# Minibinder design against CmpR

The target is the HTH-type transcriptional activator CmpR from Negativicutes.

Target sequence: MDLKNVNAFIHVAETNSFTRAAERLEYAQSTITAQIQTLEAELGAELFIRRGKRISLSVAGQMFLPYAYQFQALHQDVHAQFSRDTELSGEYRIGILESISIASYMDRFAQFMREYPKVNLMVTIDTTLHLLQRLRNGELSMVWLIDRPVNAADIRVVHESSVPIVFFCAPSHPFATSSPVPIEQLSEVPWILAEKGTNYRWQLEQDLAARHQYIRARIEIGSTSNIIDFVAKNLGVSLLPSYTLKQAIDAGRIVPFQIKGYDMHMQSQFLVFRKRWIPEAIAKLMSYF

Starting binder sequence: MERSWEDEFEEFLEEFQKKLREAKKKDGGKFTYERLEKALDALEKMLKKFMKIFRRFIKSIKR

In silico complex, binder last:
Amino acid sequence: MDLKNVNAFIHVAETNSFTRAAERLEYAQSTITAQIQTLEAELGAELFIRRGKRISLSVAGQMFLPYAYQFQALHQDVHAQFSRDTELSGEYRIGILESISIASYMDRFAQFMREYPKVNLMVTIDTTLHLLQRLRNGELSMVWLIDRPVNAADIRVVHESSVPIVFFCAPSHPFATSSPVPIEQLSEVPWILAEKGTNYRWQLEQDLAARHQYIRARIEIGSTSNIIDFVAKNLGVSLLPSYTLKQAIDAGRIVPFQIKGYDMHMQSQFLVFRKRWIPEAIAKLMSYF
Amino acid sequence: MERSWEDEFEEFLEEFQKKLREAKKKDGGKFTYERLEKALDALEKMLKKFMKIFRRFIKSIKR
């Protein structure tokens, strides 16, 4: 009974509408209204603010939402563990970086989804900052980042591995045949870069600044595949995580190069909010990687 | 004195995980509608206990 009311709360919070929540759950709107009122009476606080036609979470609602998601996850896990069919099922929300979405890792996602056909994944592609915000607010059960190690008291790293950040150019670029390249020469060529603040771009800029060296983006663009395409057209050089480059290297569109005395690695990290239940389906998903 | 409702929730979560593992181990994972009902009832009781704690916390800050 209370678990049904918590589920209604989640749907109203996600849709900002009692009507749309009722449609999702196939209930009458009066049923959703009663379920929310019962939950509010139990908690001793209003969970929503109604201002004319607009619905939003109250302060108490915002504070309760992470735990509502936790109870929803527990409820799904109980059904999975005590079901006649021990097959994993349910809806799960995860976040990943854009660069992961285009990598060969998508085959492992496909393998998981084929093995667990009753699991539905809601995948959010966003920046590191926004993914961590969504993880903290309870929206996402897990986030997959390629970054420097995350060290925060409220975040737990479940799995991590080292990922090379690879420098690359067109086959016709001088760096294709003069590798390893002296680090001083990096300032002498045009660059195709992801947006400022991107972790490996920022790290490169910091490491060069320590040597009083500077690079400028000839093109700044947030799409990994577009960066590869511009470099392949010999408009500049770049750097990206190794797993994004395999197909383009194999096709002969780009050539990796090394920097004399310099390399860069980032951490592939599966992150969860420390005080949250990890659903069994999410734990299983992580084991495919 | 420094016990938060988040700490109390974490304790509930740990205890529930332990009971769930023990229940599954004892029955070998065998399904019955009775076992599912008991597990759901336990989860409902934990939710009620959590909501009482959350209610007290909300009262303490809404002054």
């Amino acid at each position: 009974m209370d678990l049904k009311n918590v589920n209604a709360f989640i749907h109203v919070a996600e849709t900002n509408s009692f009507t749309r929540a009722a449609e999702r759950l196939e209930y009458a709107q009066s049923t959703i209204t009663a379920q929310i009122q019962t939950l509010e009476a139990e908690l001793g606080a209003e969970l929503f603010i109604r201002r004319g036609k607009r619905i939003s979470l109250s302060v108490a609602g915002q504070m309760f939402l992470p735990y509502a998601y936790q109870f929803q996850a527990l409820h799904q896990d109980v059904h999975a563990q005590f079901s006649r069919d021990t097959e994993l099922s349910g809806e799960y929300r995860i976040g990943i970086l854009e660069s992961i979405s285009i990598a060969s890792y998508m085959d492992r996602f496909a393998q998981f989804m084929r093995e667990y056909p009753k699991v539905n994944l809601m995948v959010t592609i966003d920046t590191t900052l926004h993914l961590l915000q969504r993880l903290r607010n309870g929206e996402l059960s897990m986030v997959w980042l390629i970054d420097r190690p995350v060290n925060a008291a409220d975040i737990r790293v479940v799995h991590e591995s080292s990922v090379p950040i690879v420098f690359f150019c067109a086959p016709s670029h001088p760096f294709a045949t003069s590798s390893p390249v002296p680090i001083e020469q990096l300032s002498e060529v045009p660059w195709i870069l992801a947006e400022k603040g991107t972790n490996y771009r920022w790290q490169l800029e910091q490491d060069l600044a320590a040597r009083h060296q500077y690079i400028r983006a000839r093109i700044e663009i947030g799409s990994t595949s577009n960066i590869i395409d511009f470099v392949a057209k010999n408009l500049g050089v770049s750097l990206l995580p190794s797993y994004t480059l395999k197909q383009a290297i194999d096709a002969g569109r780009i050539v990796p190069f090394q920097i004399k005395g310099y390399d860069m690695h980032m951490q592939s990290q599966f992150l969860v909010f420390r005080k949250r239940w990890i659903p069994e389906a999410i734990a299983k998903l992580m084991s495919y990687f | 004195m420094e016990r938060s409702w988040e700490d109390e929730f974490e304790e509930f979560l740990e205890e529930f995980q332990k009971k769930l593992r023990e229940a599954k181990k004892k029955d070998g994972g065998k399904f019955t509608y009775e076992r599912l009902e008991k597990a759901l009832d336990a989860l409902e009781k934990m939710l009620k206990k959590f909501m009482k704690i959350f209610r007290r916390f909300i009262k303490s800050i809404k002054r």

All structures here are modeled, and every effect on binding is a prediction drawn from them, not a measurement.

## 1. F9->H, F16->Q, M46->W, K48->N

This mutant is predicted to diminish binding sharply. In the starting design, binder F9 rests against target Y67, Q70 and F71, F16 covers target L74 and V78, and K48 pairs with target D2 and E42. No reliable complex emerges, but making two hydrophobic contacts polar is a plausible cause.

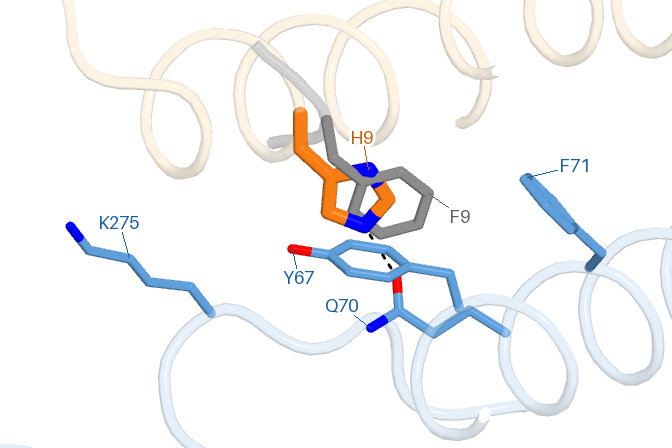
Binder F9->H near target Y67, Q70, F71 and K275, with the old side chain gray, the new one orange and target residues blue. In every panel, a dashed line is a polar contact in that particular model; the text goes by what most predictions agree on, which may be fewer bonds.

## 2. E6->R, L36->N, L43->A, K48->L

The calculation strongly disfavors these changes and cannot place the binder with confidence. In the current lead, binder L36 meets target V78, H79 and F82, while binder L43 sits among target L3, F71, L74 and H75. Asparagine and alanine probably leave those surfaces poorly covered.

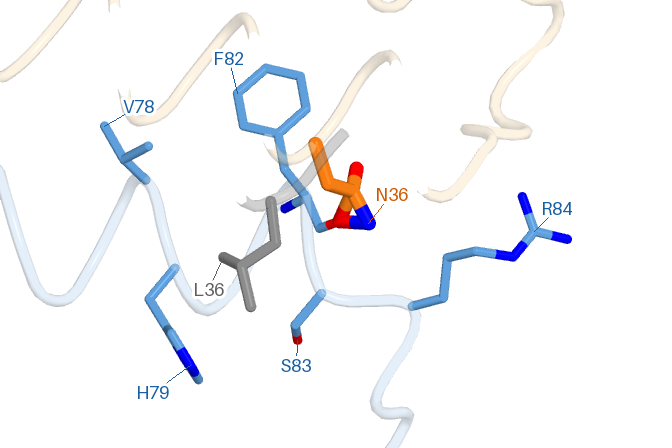
Binder L36->N beside target V78, H79 and F82.

## 3. F31->I, F54->Y, I61->L

The result is a large predicted loss. Binder Y54 keeps its contacts with target L43, M63 and F64 and adds hydrogen bonds to the backbone of A60 and F64. Binder I31 and L61 still touch the target, though L20 and A23 lose target F82. These modest shifts do not explain so large a drop.

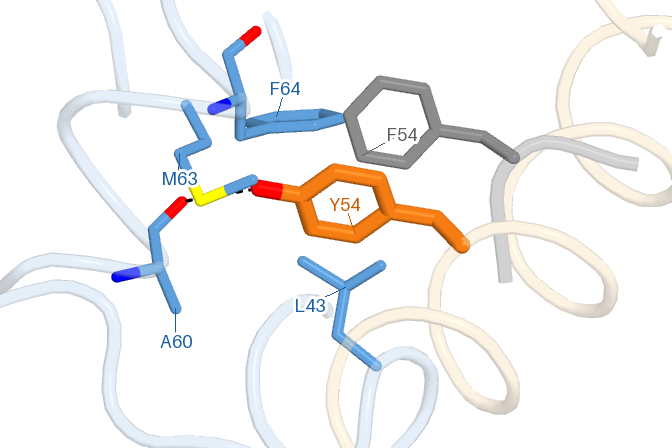
Binder F54->Y among target L43, A60, M63 and F64.

## 4. L20->S, L47->W, F54->H

This mutant is far inferior by the score, and its binding mode is unresolved. Binder L47 normally fits against target D2, L3, V6 and F71, where tryptophan may be too bulky. Serine at 20 would offer little to target F82 and W277, and histidine at 54 brings polarity to a greasy patch.

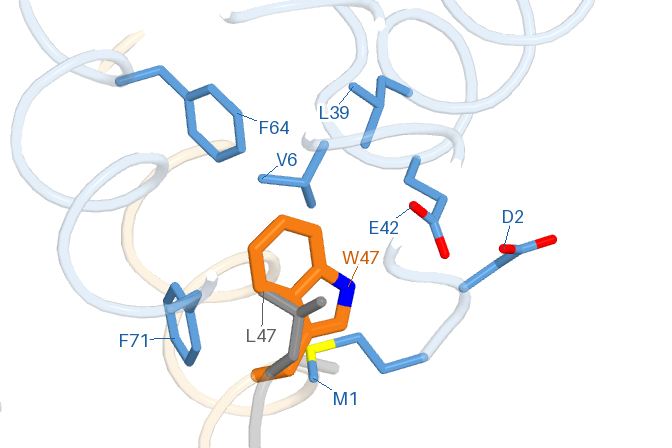
Binder L47->W near target D2, V6 and F71.

## 5. D7->W, M46->F, K48->R

Together these changes are predicted to be neutral, so the starting design stays. Binder F46 leans on target F71, which methionine only grazed. R48 gives up the salt bridges to target D2 and E42, and W7 finds no lasting partner. Gains and losses may cancel, or these positions may matter little.

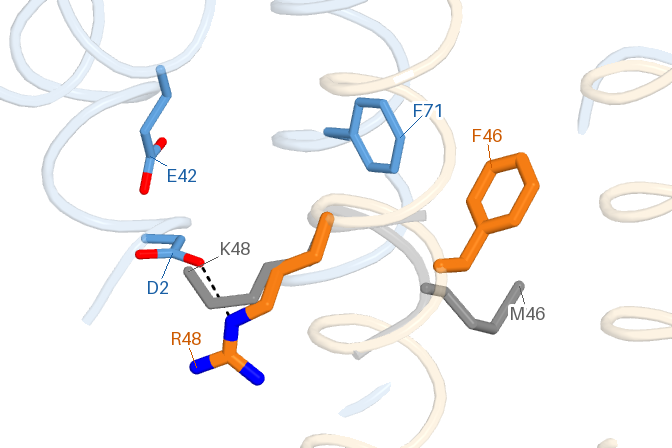
Binder K48->R and M46->F with target D2, E42 and F71.

## 6. F16->L, F50->W, I58->V

The combination is predicted to be deleterious. Binder W50 retains target F64, Y67 and F71, but L16 no longer reaches target V78 and V58 loses target M63. The two smaller side chains may leave gaps in the hydrophobic interface.

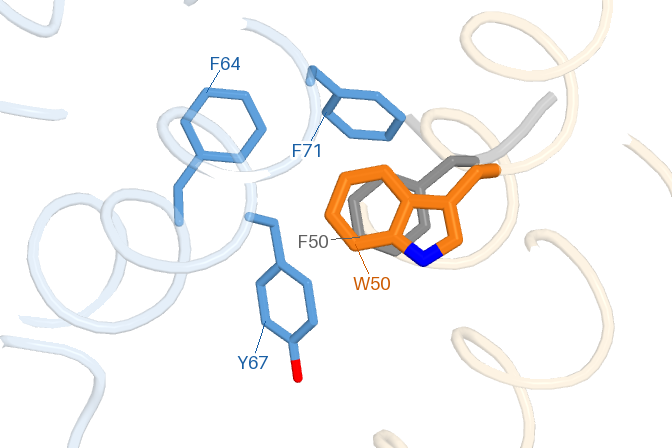
Binder F50->W against target F64, Y67 and F71.

## 7. F31->I, F54->Y, I58->T

The score rates this mutant inferior to the current lead. Binder Y54 again bonds to the target backbone, and T58 trades target A60 and M63 for A45 and a hydrogen bond to the L43 backbone. Binder I31 leaves target F82, and E44 loses its bonds to the target D2 and L3 backbone. The new hydrogen bonds apparently fail to repay these losses.

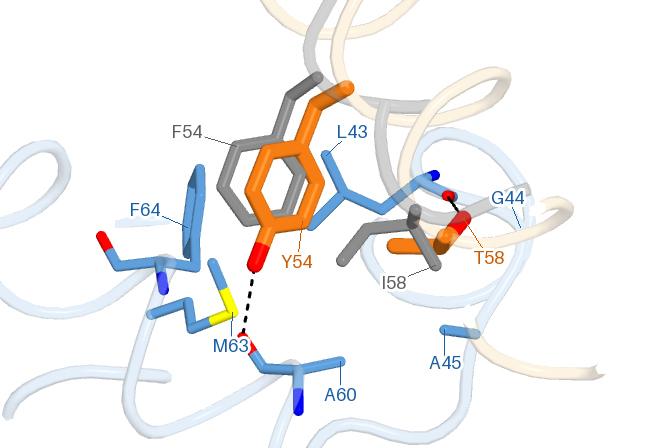
Binder F54->Y and I58->T near target L43, A45, A60, M63 and F64.

## 8. F9->W, Q17->E, L40->A

A steep predicted loss follows, with no dependable model of the complex. Tryptophan may not fit where binder F9 meets target Y67, Q70 and F71. The other changes put a charge where Q17 touches target W277 and trim away the side chain that L40 lays on target V78 and H79.

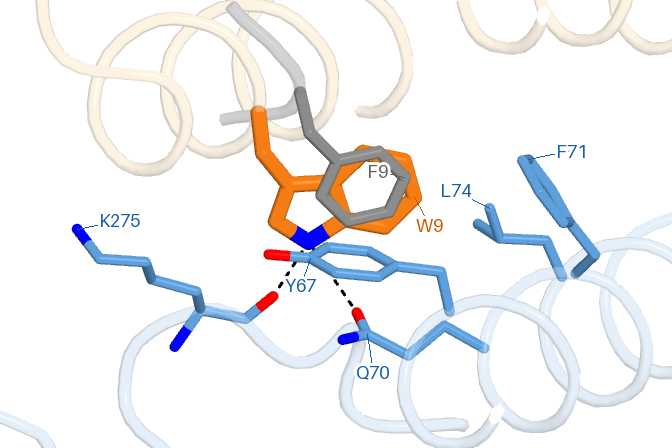
Binder F9->W beside target Y67, Q70 and F71.

## 9. E10->L, L20->Q, F50->Y

These changes are predicted to be highly deleterious, and the binder's placement is uncertain. Binder L20 ordinarily contacts target Q81, F82 and W277, and F50 lies among target F64, Y67 and F71. Adding polar groups at both largely aromatic sites could be costly.

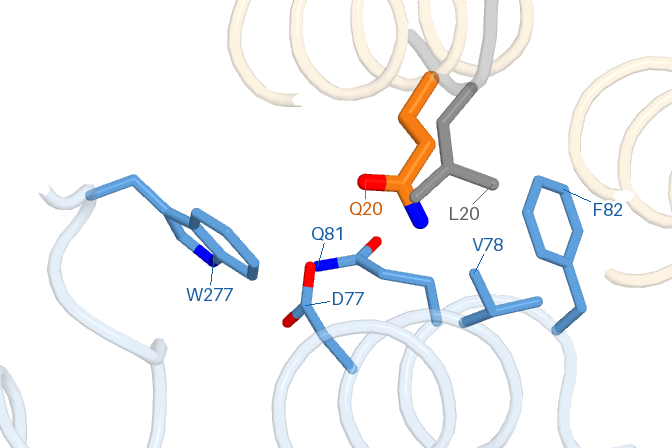
Binder L20->Q near target Q81, F82 and W277.

## 10. D7->W, F9->L, L20->I, F31->E

The calculation heavily disfavors this mutant. Binder L9 keeps only target Y67, I20 holds target F82 but swaps Q81 and W277 for V78, and E31 loses F82. W7 merely brushes target K275. Since L9 and I20 remain hydrophobic, shape may matter as much as greasiness.

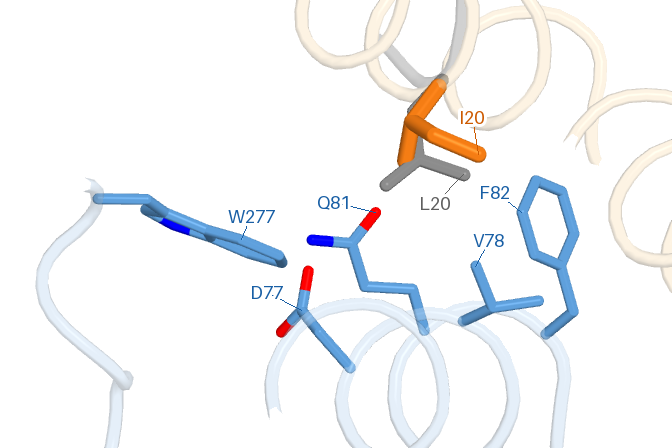
Binder L20->I with target V78, Q81, F82 and W277.

## 11. Y33->K, R35->A, R55->K, K62->R

This mutant is predicted to boost binding and becomes the current lead, carrying all four changes forward. Binder A35 still touches target F82. K55 stays on target L43 and G44 but drops arginine's hydrogen bonds to the A41 and E42 backbone, while K33 and R62 make little or no contact. Elsewhere, binder E10 gains a salt bridge with target R274. That may help, but no single change can be credited.

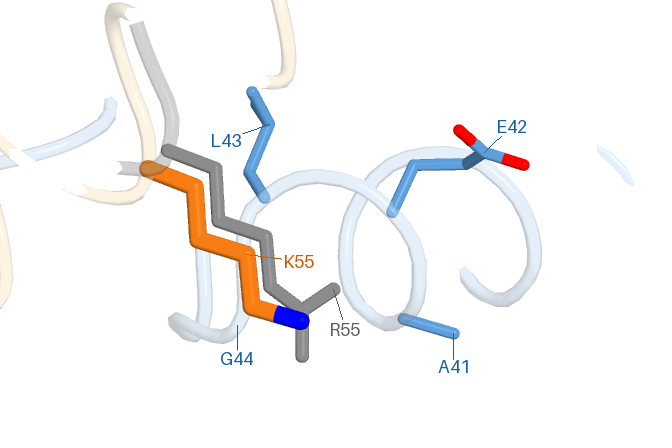
Binder R55->K beside target A41, E42, L43 and G44.

## 12. F16->L, K24->W, M51->I

Against the new lead, this is a large predicted loss. Binder L16 again misses target V78 and now hardly reaches L74. Binder I51 exchanges target D2 for M1, and its branched side chain may fit less easily than flexible methionine. W24 settles on target Q81 without rescuing the mutant.

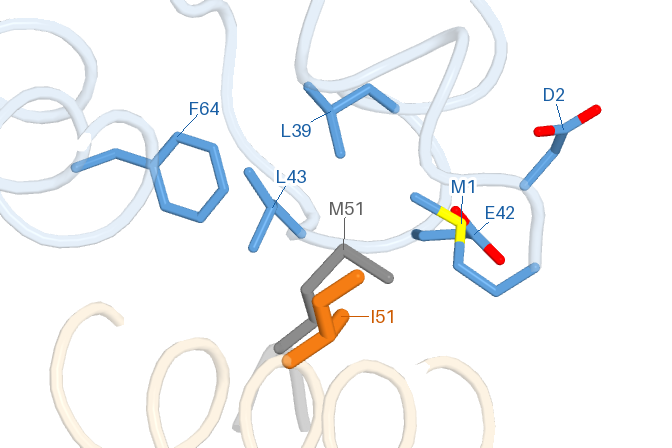
Binder M51->I near target M1, D2, E42 and L43.

## 13. E44->D, L47->R, M51->Q, I58->K

The mutant is far inferior by the score and yields no trustworthy complex. Three hydrophobic contacts on the binder's second helix become charged or polar, including L47, which faces target L3, V6 and F71. Aspartate at 44 may also be too short to keep the hydrogen bonds to the target D2 and L3 backbone.

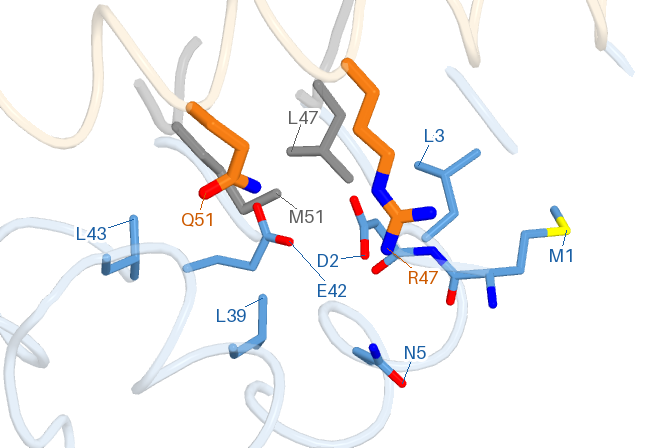
Binder L47->R and M51->Q, overlaid on the earlier design's pose, near target D2, L3, E42 and L43.

## 14. D7->L, F9->Q, F57->L

These changes are predicted to diminish binding. Binder Q9 forms a hydrogen bond with target Q70 but abandons the rings of Y67 and F71. The salt bridges from binder D7 and E10 to target R274 both disappear, while L57 keeps target M63. Lost aromatic packing and lost charge pairing probably both contribute.

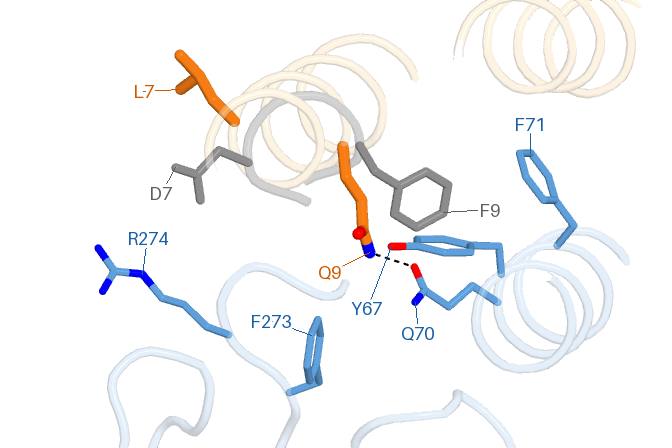
Binder F9->Q and D7->L with target Y67, Q70, F71 and R274.

## 15. E2->P, F31->K, L36->Y

The calculation favors this mutant, which becomes the current lead. Binder Y36 covers target V78, H79 and F82 as leucine did, perhaps more fully, although neighboring L40 loses its contacts. Binder K31 lies against target Q81 and F82, and P2 has no stable contact. Binder E6 now hydrogen-bonds to target Y67 and touches R274. Which change drives the gain is unresolved.

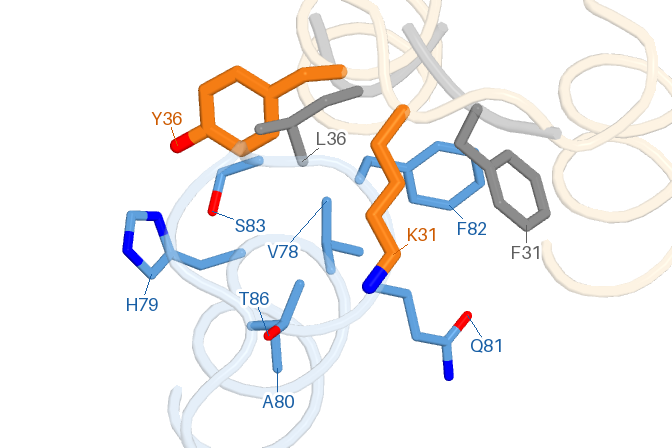
Binder L36->Y and F31->K near target V78, H79, Q81 and F82.

## The resulting design

Mutant 15 is the best overall. It combines E2->P, F31->K, Y33->K, R35->A, L36->Y, R55->K and K62->R, and is far superior to the start by the score, with a confidently modeled interface.

Final binder sequence: MPRSWEDEFEEFLEEFQKKLREAKKKDGGKKTKEAYEKALDALEKMLKKFMKIFKRFIKSIRR

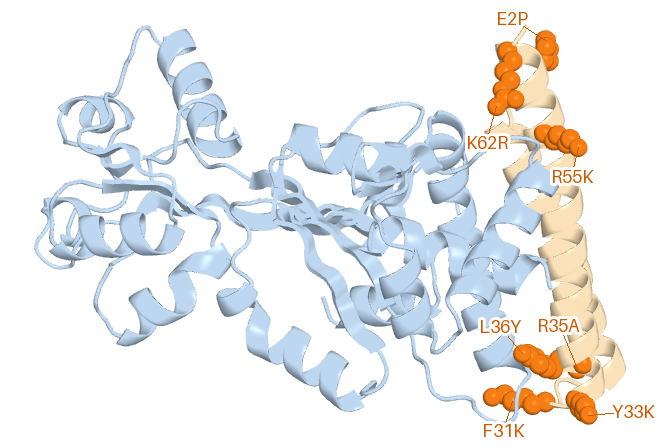
The final complex, with the target pale blue, the binder pale orange and side chains that differ from the start as orange spheres.

## What the target wants

The predictions favor two helices with a continuous hydrophobic face, though every mutant bundles several changes, so individual preferences are inferences. Binder F9 and F50 meet the target's aromatic patch around Y67 and F71, and F16 spans target L74 and V78. Binder L43 and L47 cover target L3 and F71, while M51, F54 and I58 extend the face over target L43, A60, M63 and F64. Around target F82, the favored design has leucine at 20, lysine at 31, alanine at 35 and tyrosine at 36.

At the edges, the models favor acidic binder residues at 6, 7 and 10 facing target R274 to R276, and E44 bonding to the target's N-terminal backbone. They generally disfavor shrinking the central hydrophobic side chains, making them polar or charged, or enlarging 9, 47 or 50 to tryptophan. Extra hydrogen bonds from positions 9, 54 or 58 bring no predicted gain in the mutants that make them.